Changing a nanobody against a DUF4160 domain-containing protein

The target is a DUF4160 domain-containing protein from a Rhodospirillaceae bacterium: MPRINDARQGIEISIFFGDHDPPYVHIYDAGQKAKVDIASGEIIEGRLSRSGYKKVTAWLDRNREFAMTKWDEFCR

The starting nanobody, numbered sequentially rather than by an antibody scheme, is: QVQLQESGGGLVQAGGSLRLSCAASGTIDDIYQMGWYRQAPGKERELVAGIGDGFPPNYADSVKSRFTISRDNAKNTVYLQMNSLKPEDTAVYYCAAALRGDLLTLYWGQGTQVTVSS

Co-folded model of the target and the binder:
């Protein structure tokens, strides 16, 4: 399956094994990459379009505890 | 769905070497990283090493310079070369994979025992 089809269903959210605190997620959306702090929702590296950032913050507002739990699973 | 099969564990004397393998099958095109975790008796599972697209291999401080993670050109198999083994490396070693589109879900192998005798 082409990777492009997965992007049509929303932003890609990833955590890399062994990343260091503070907890953040890697975001890929529309050819742009960013690191977004899980607790604050702020971009700490890279950039996103306005619409991409709105998608990320909406997702974090609904899923912050899940994302923190996954950070511990991937990085501890 | 992804299935992971570890192999290569065993009993080895301190100072020795082992090479672990993890073969992935299923929807492997979506895998963006694979790694090794370990769990010793009475301890929490801990990351040992990770490898994936877009970042250099990553290692726990306790295994740096002694362990090397690598993967096959086909990207279906990852390896952990474990040199200068110590008794504190004794653990069950688990392969893990993360897939794009599977919202932060980890897939795990069943584990392979590594025992380092003094």
């Amino acid at each position: 399956m082409p990777r492009i089809n997965d992007a049509r269903q929303g932003i890609e959210i990833s955590i890399f094994f062994g990343d260091h605190d503070p907890p953040y997620v890697h975001i890929y959306d529309a050819g742009q990459k960013a690191k977004v702090d899980i607790a604050s929702g702020e971009i700490i590296e890279g950039r996103l379009s306005r619409s991409g950032y709105k998608k990320v913050t909406a997702w974090l507002d609904r899923n912050r505890e899940f994302a923190m739990t996954k950070w511990d699973e991937f990085c501890r | 769905q992804v299935q992971l099969q570890e192999s290569g564990g065993g009993l080895v004397q301190a100072g020795g070497s082992l090479r672990l393998s993890c073969a992935a099958s299923g929807t492997i095109d979506d895998i963006y990283q694979m790694g090794w975790y370990r769990q010793a008796p009475g301890k929490e599972r801990e990351l040992v090493a990770g490898i994936g697209d877009g970042f250099p291999p990553n290692y726990a401080d306790s295994v740096k310079s002694r362990f090397t993670i690598s993967r096959d050109n086909a990207k279906n198999t990852v390896y952990l070369q474990m040199n200068s083994l110590k008794p504190e490396d004794t653990a069950v070693y688990y392969c893990a994979a993360a897939l794009r589109g599977d919202l932060l879900t980890l897939y795990w192998g069943q584990g392979t025992q590594v025992t380092v005798s003094s």

All structures and effects on binding described here are computed, and none has been tested by experiment.

The first mutant makes two changes, G35T and L106Q, to the starting nanobody, our initial template. G35 in CDR1 grazes target F17, while L106 in CDR3 rests against target F17, E73 and F74. The variant shows far poorer predicted binding. It has no reliable pose, so crowding at 35 and a polar amide beside aromatic rings are only possible causes.

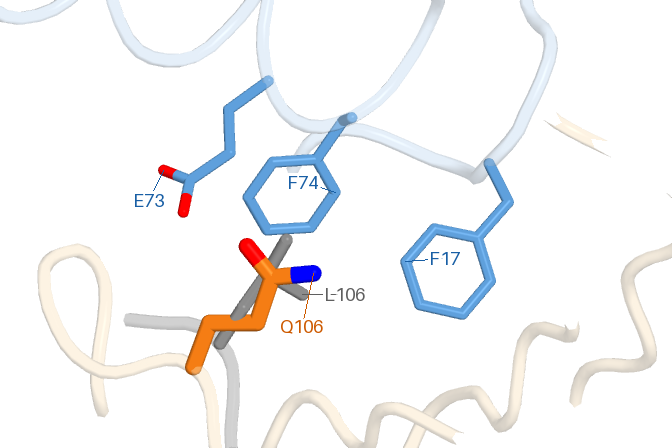
L106Q near target F17, E73 and F74, with the old side chain gray, the new one orange and target residues blue. Each close-up shows one of several predicted models, with close polar atoms joined by dashes; the text goes by what most predictions agree on, which may be fewer bonds.

The next mutant pairs G35K, again beside target F17, with L104R. L104 contacts target I13, S14, I15, F66 and K70, and its backbone hydrogen-bonds to that lysine. As a result of these changes, predicted affinity falls steeply. No dependable complex forms in the model, perhaps because both changes bring charge to a largely nonpolar surface.

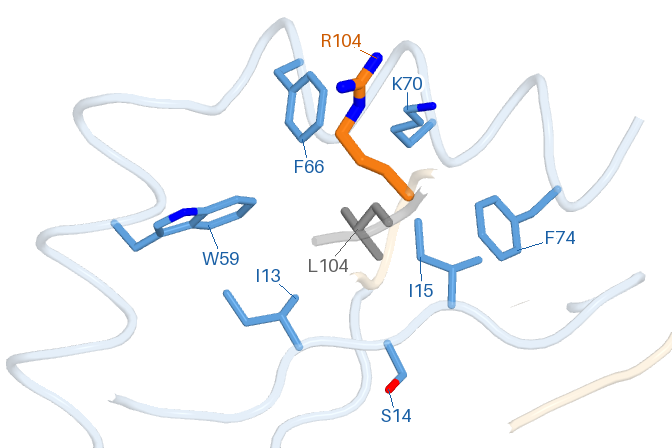
L104R among target I13, I15, F66 and K70.

Y32L and R100S come together. Y32 lies against target S14 and F16 and hydrogen-bonds to the backbone of target I15, whereas R100 only brushes target R3 and E12. The predicted outcome is a large loss of affinity. The placement is uncertain, and although the tyrosine has more contacts to lose, neither change can be singled out.

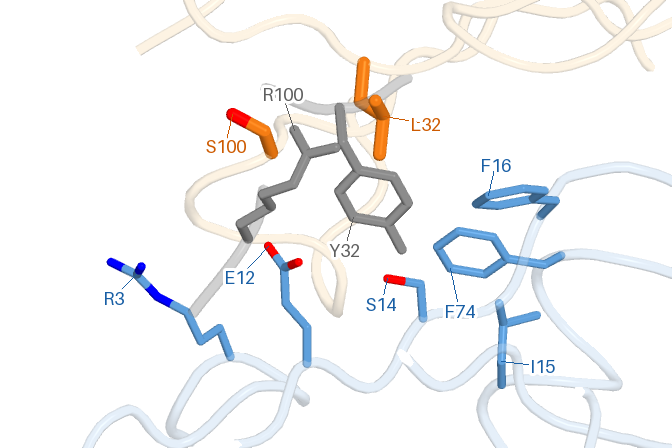
Y32L and R100S with target R3, E12, S14, I15 and F16.

G35V alone replaces the glycine at the edge of target F17. It would seem to leave predicted affinity far lower, with no trustworthy pose. A branched side chain probably does not fit here, even a nonpolar one.

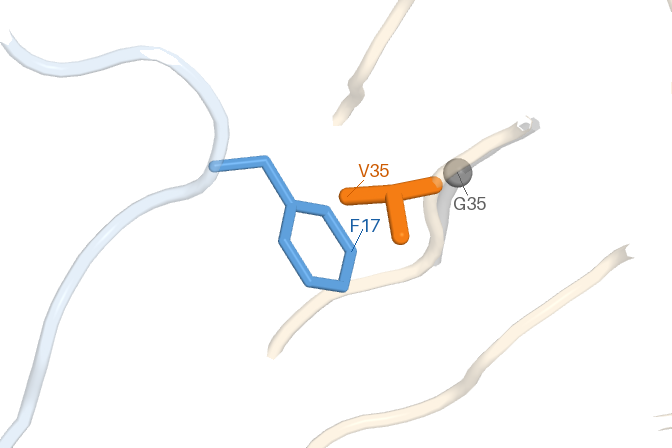
G35V beside target F17.

G35A adds just a methyl group at that same light contact. In this variant, interaction with the target is expected to be essentially unaffected, and the template keeps glycine. A35 packs against target F17, suggesting room for a methyl but not for valine, threonine or lysine.

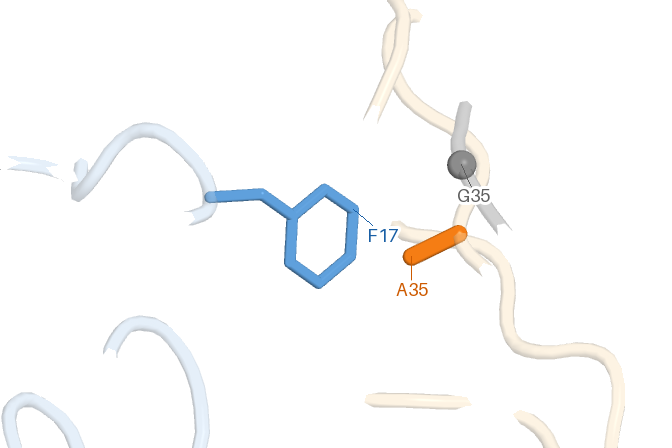
G35A beside target F17.

Y32E puts a carboxylate in place of the ring lying along target S14, I15 and F16. When it is applied, modeled binding weakens sharply. No clear pose emerges, and a charged group is plausibly a poor partner for target F16.

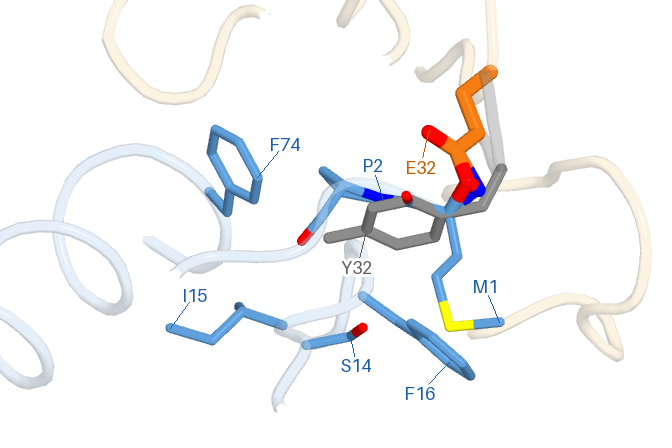
Y32E with target S14, I15 and F16.

Q33W is combined with G50Y. Q33 hydrogen-bonds to the target backbone at I15 and F17 and leans on target F16 and F17, while G50 in CDR2 just reaches target F17. The variant shows much poorer predicted binding and cannot be placed reliably. Lost hydrogen bonds or the bulk of two new rings could be responsible.

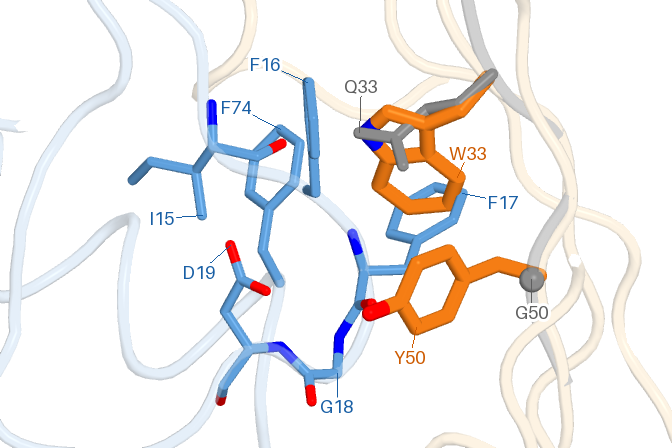
Q33W and G50Y around target I15, F16 and F17.

L103P changes a CDR3 leucine that touches target I13, W59 and F66. As a result, predicted affinity increases, and this mutant becomes the template. P103 sits against target S14, and binder Y37 loses its hydrogen bond to the backbone of target F74. These contacts do not explain the gain, though proline may restrict the loop to a useful shape.

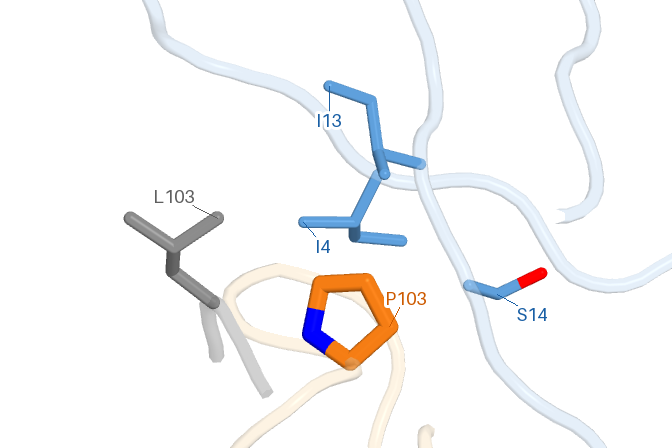
L103P near target I4, I13 and S14.

R100G and L104G remove two side chains from this template. R100 has no steady partner, while L104 now meets target S14, I15, W59 and K70, keeping its backbone bond to the lysine. The prediction is a large loss of affinity, without a settled pose. Lost packing and a floppier loop are both plausible causes.

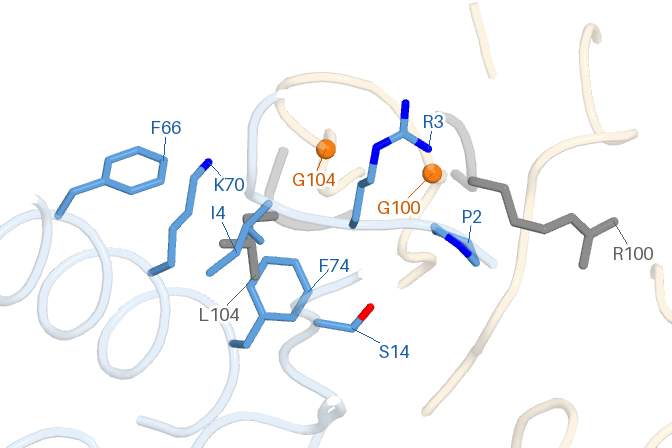
R100G and L104G with target R3, S14, F66 and K70.

L104G alone removes the same leucine from target S14, I15, W59 and K70. It appears to leave computed affinity far lower, again without a credible pose. This change is thus sufficient for the loss, probably because the leucine anchors the loop in this template.

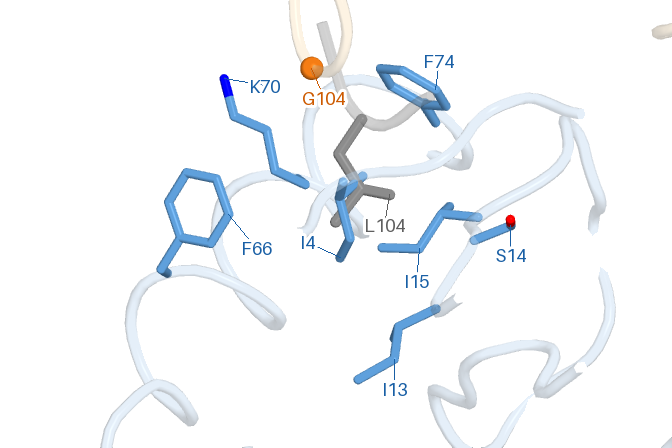
L104G with target S14, I15, F66 and K70.

The next mutant joins L104G to G52T, at a CDR2 glycine with no lasting target contact. In this variant, interaction is predicted to be strongly disfavored. The pose remains unresolved, so the threonine does not seem to make up for the missing leucine.

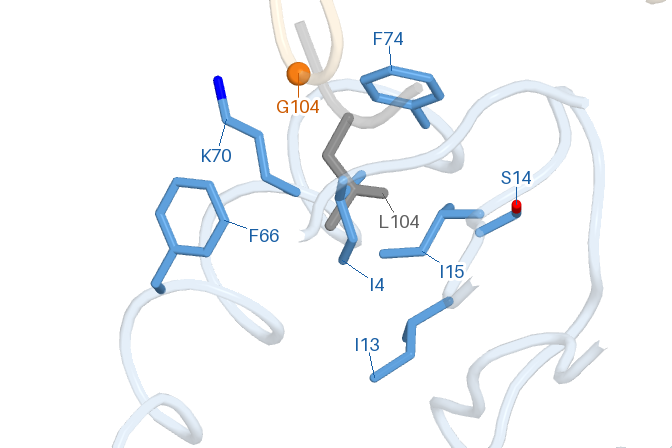
L104G near target I13, S14, I15 and K70.

L104G is now paired with A98T, at a CDR3 alanine resting on target F74. When both are applied, binding is expected to strengthen, and both pass into the template. T98 contacts target F17 as well as F74, and G104 keeps the backbone bond to target K70. Binder Y32 leaves target F16 for M1 and R3, and binder Q33 gains target P2. Binder N58 loses a bond to the backbone of target G18, and binder L106 loses touch with target E73. Since L104G alone fares badly, A98T makes the difference here, perhaps by supplying another anchor on the two phenylalanines. Its effect without L104G is unknown.

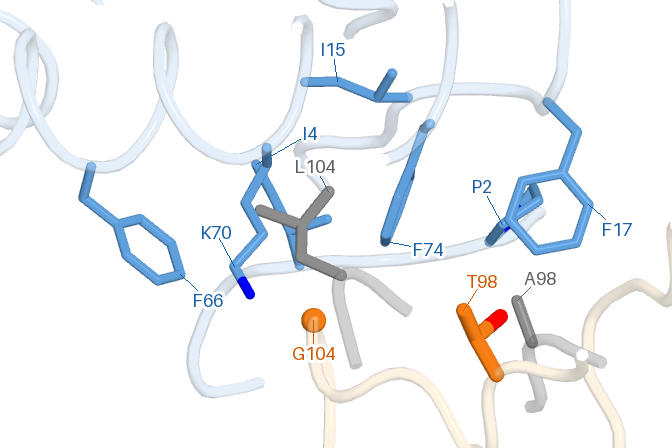
A98T and L104G with target F17, K70 and F74.

N58Y comes with A97K. N58 hydrogen-bonds to target D19 and the backbone of target F17 and lies against target G18, while A97 skims target F17. The predicted outcome is a severe loss of affinity, with no convincing pose. Tyrosine may be unable to reproduce the small amide's bonds, and lysine may bury a charge.

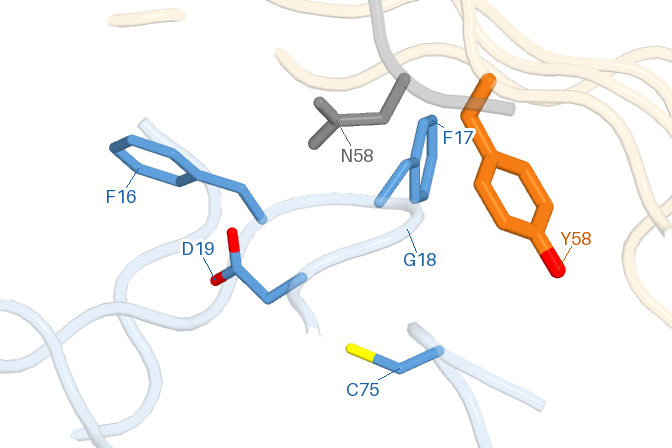
N58Y beside target F17, G18 and D19.

Y32L and G52T are now tried together. In this template Y32 touches target M1, P2 and R3 and hydrogen-bonds to that arginine, while G52 has no stable partner. The pair would seem to leave predicted affinity higher, and the mutant becomes the template. L32 keeps contact with target P2, T52 meets target F16, and binder F55 gains target M1. Threonine may cover the ring that binder Y32 left earlier, although the two contributions cannot be separated. Both changes appeared before in much poorer mutants, so the company a change keeps matters.

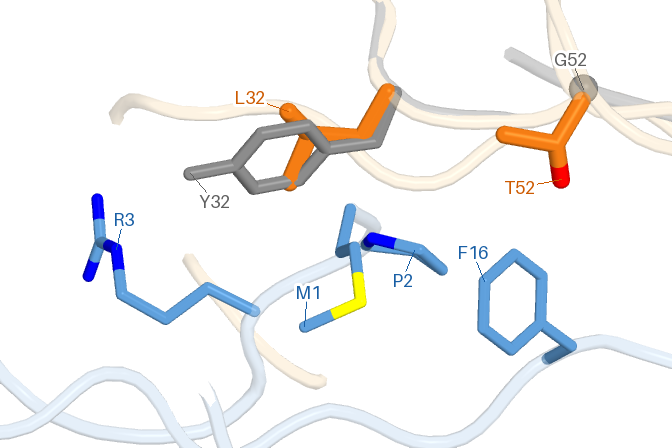
Y32L and G52T with target M1, P2, R3 and F16.

P103A and L106S shrink two CDR3 side chains. P103 by now lies along target R3, I4 and N5, and L106 covers target F17 and F74. With these changes, interaction is predicted to be heavily disfavored. The pose shifts: A103 retains only target I4, and S106 touches target F74 and hydrogen-bonds to target E73 but leaves F17. Binder Y37 moves onto target F17 and F74, while binder L47 and N58 lose their bonds to target R76 and D19, respectively. The new contacts apparently cannot repay those lost.

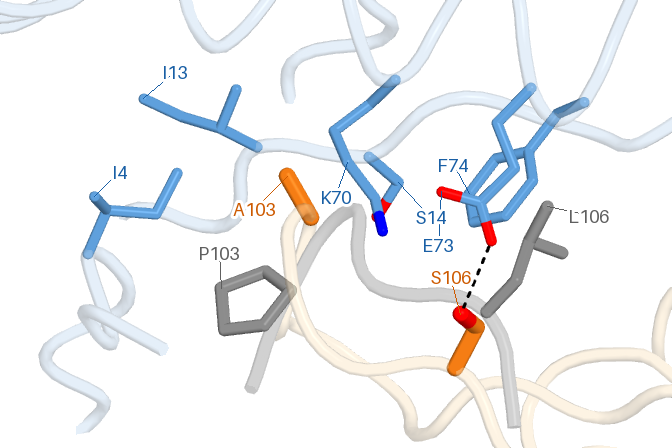
P103A and L106S with target I4, E73 and F74.

Y59D changes a binder tyrosine that only grazes target G18 and H20. When it is applied, modeled binding stays about the same, and the template is retained. D59 just reaches target H20, so the position is probably too peripheral for the charge to matter.

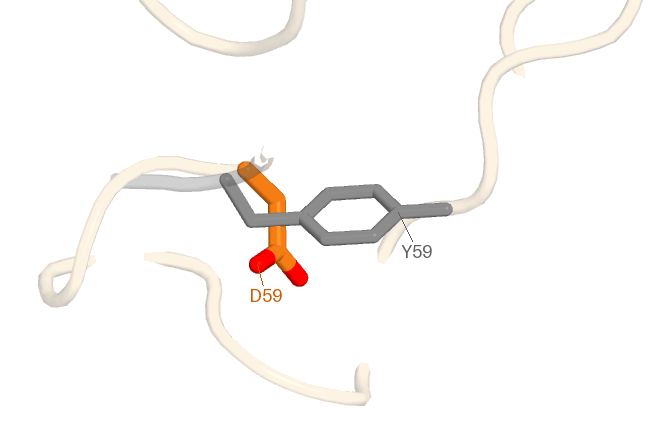
Y59D, with no target residue close enough to be drawn.

L32V and A97L alter a leucine resting on target P2 and an alanine at the fringe of target F17. The variant shows poorer predicted binding. Both contacts persist, but binder R100 loses its backbone hydrogen bond to target R3. Either change might nudge CDR3, though the local contacts do not explain the loss.

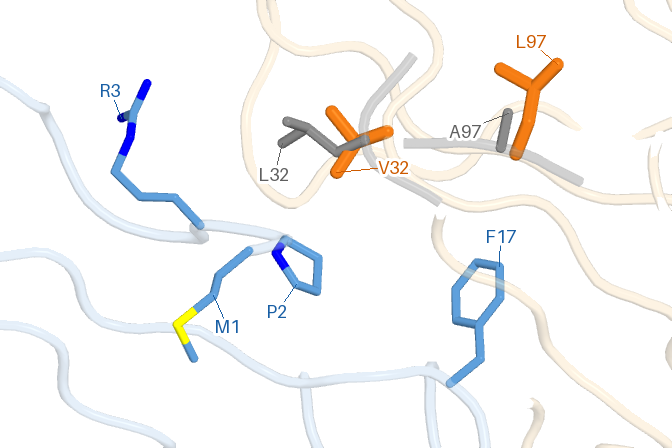
L32V and A97L with target P2, R3 and F17.

The best design carries Y32L, G52T, A98T, L103P and L104G. It has a confidently modeled interface and is predicted to bind far better than the starting nanobody: QVQLQESGGGLVQAGGSLRLSCAASGTIDDILQMGWYRQAPGKERELVAGITDGFPPNYADSVKSRFTISRDNAKNTVYLQMNSLKPEDTAVYYCAATLRGDPGTLYWGQGTQVTVSS

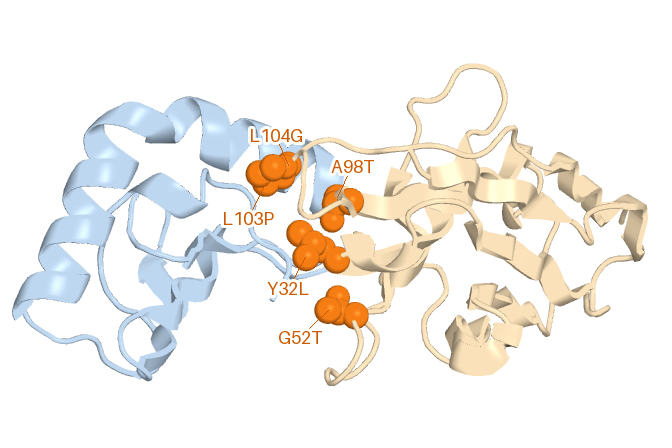
The final complex, with the target pale blue, the binder pale orange and side chains that differ from the start as orange spheres.

The predictions favor a binder that covers the target's phenylalanines and hydrogen-bonds to the backbone around them. Binder L47, T98 and L106 supply modest, uncharged side chains against target F17 and F74, while binder T52 and F55 cover target F16. The amides of binder Q33 and N58 bond to the target stretch from I15 to D19, and framework Y37 and L47 bond to the target backbone at E73 and R76. Leucine at binder position 32 and proline at 103 suit the target's amino-terminal segment, and glycine at 104 is favored only alongside T98.

The predictions argue against anything larger than alanine at binder position 35 and against glutamate at 32. Less certainly, since these changes come only in pairs, they disfavor large rings at 33, 50 and 58, positive charge at 97 and 104, and polar replacements for L106.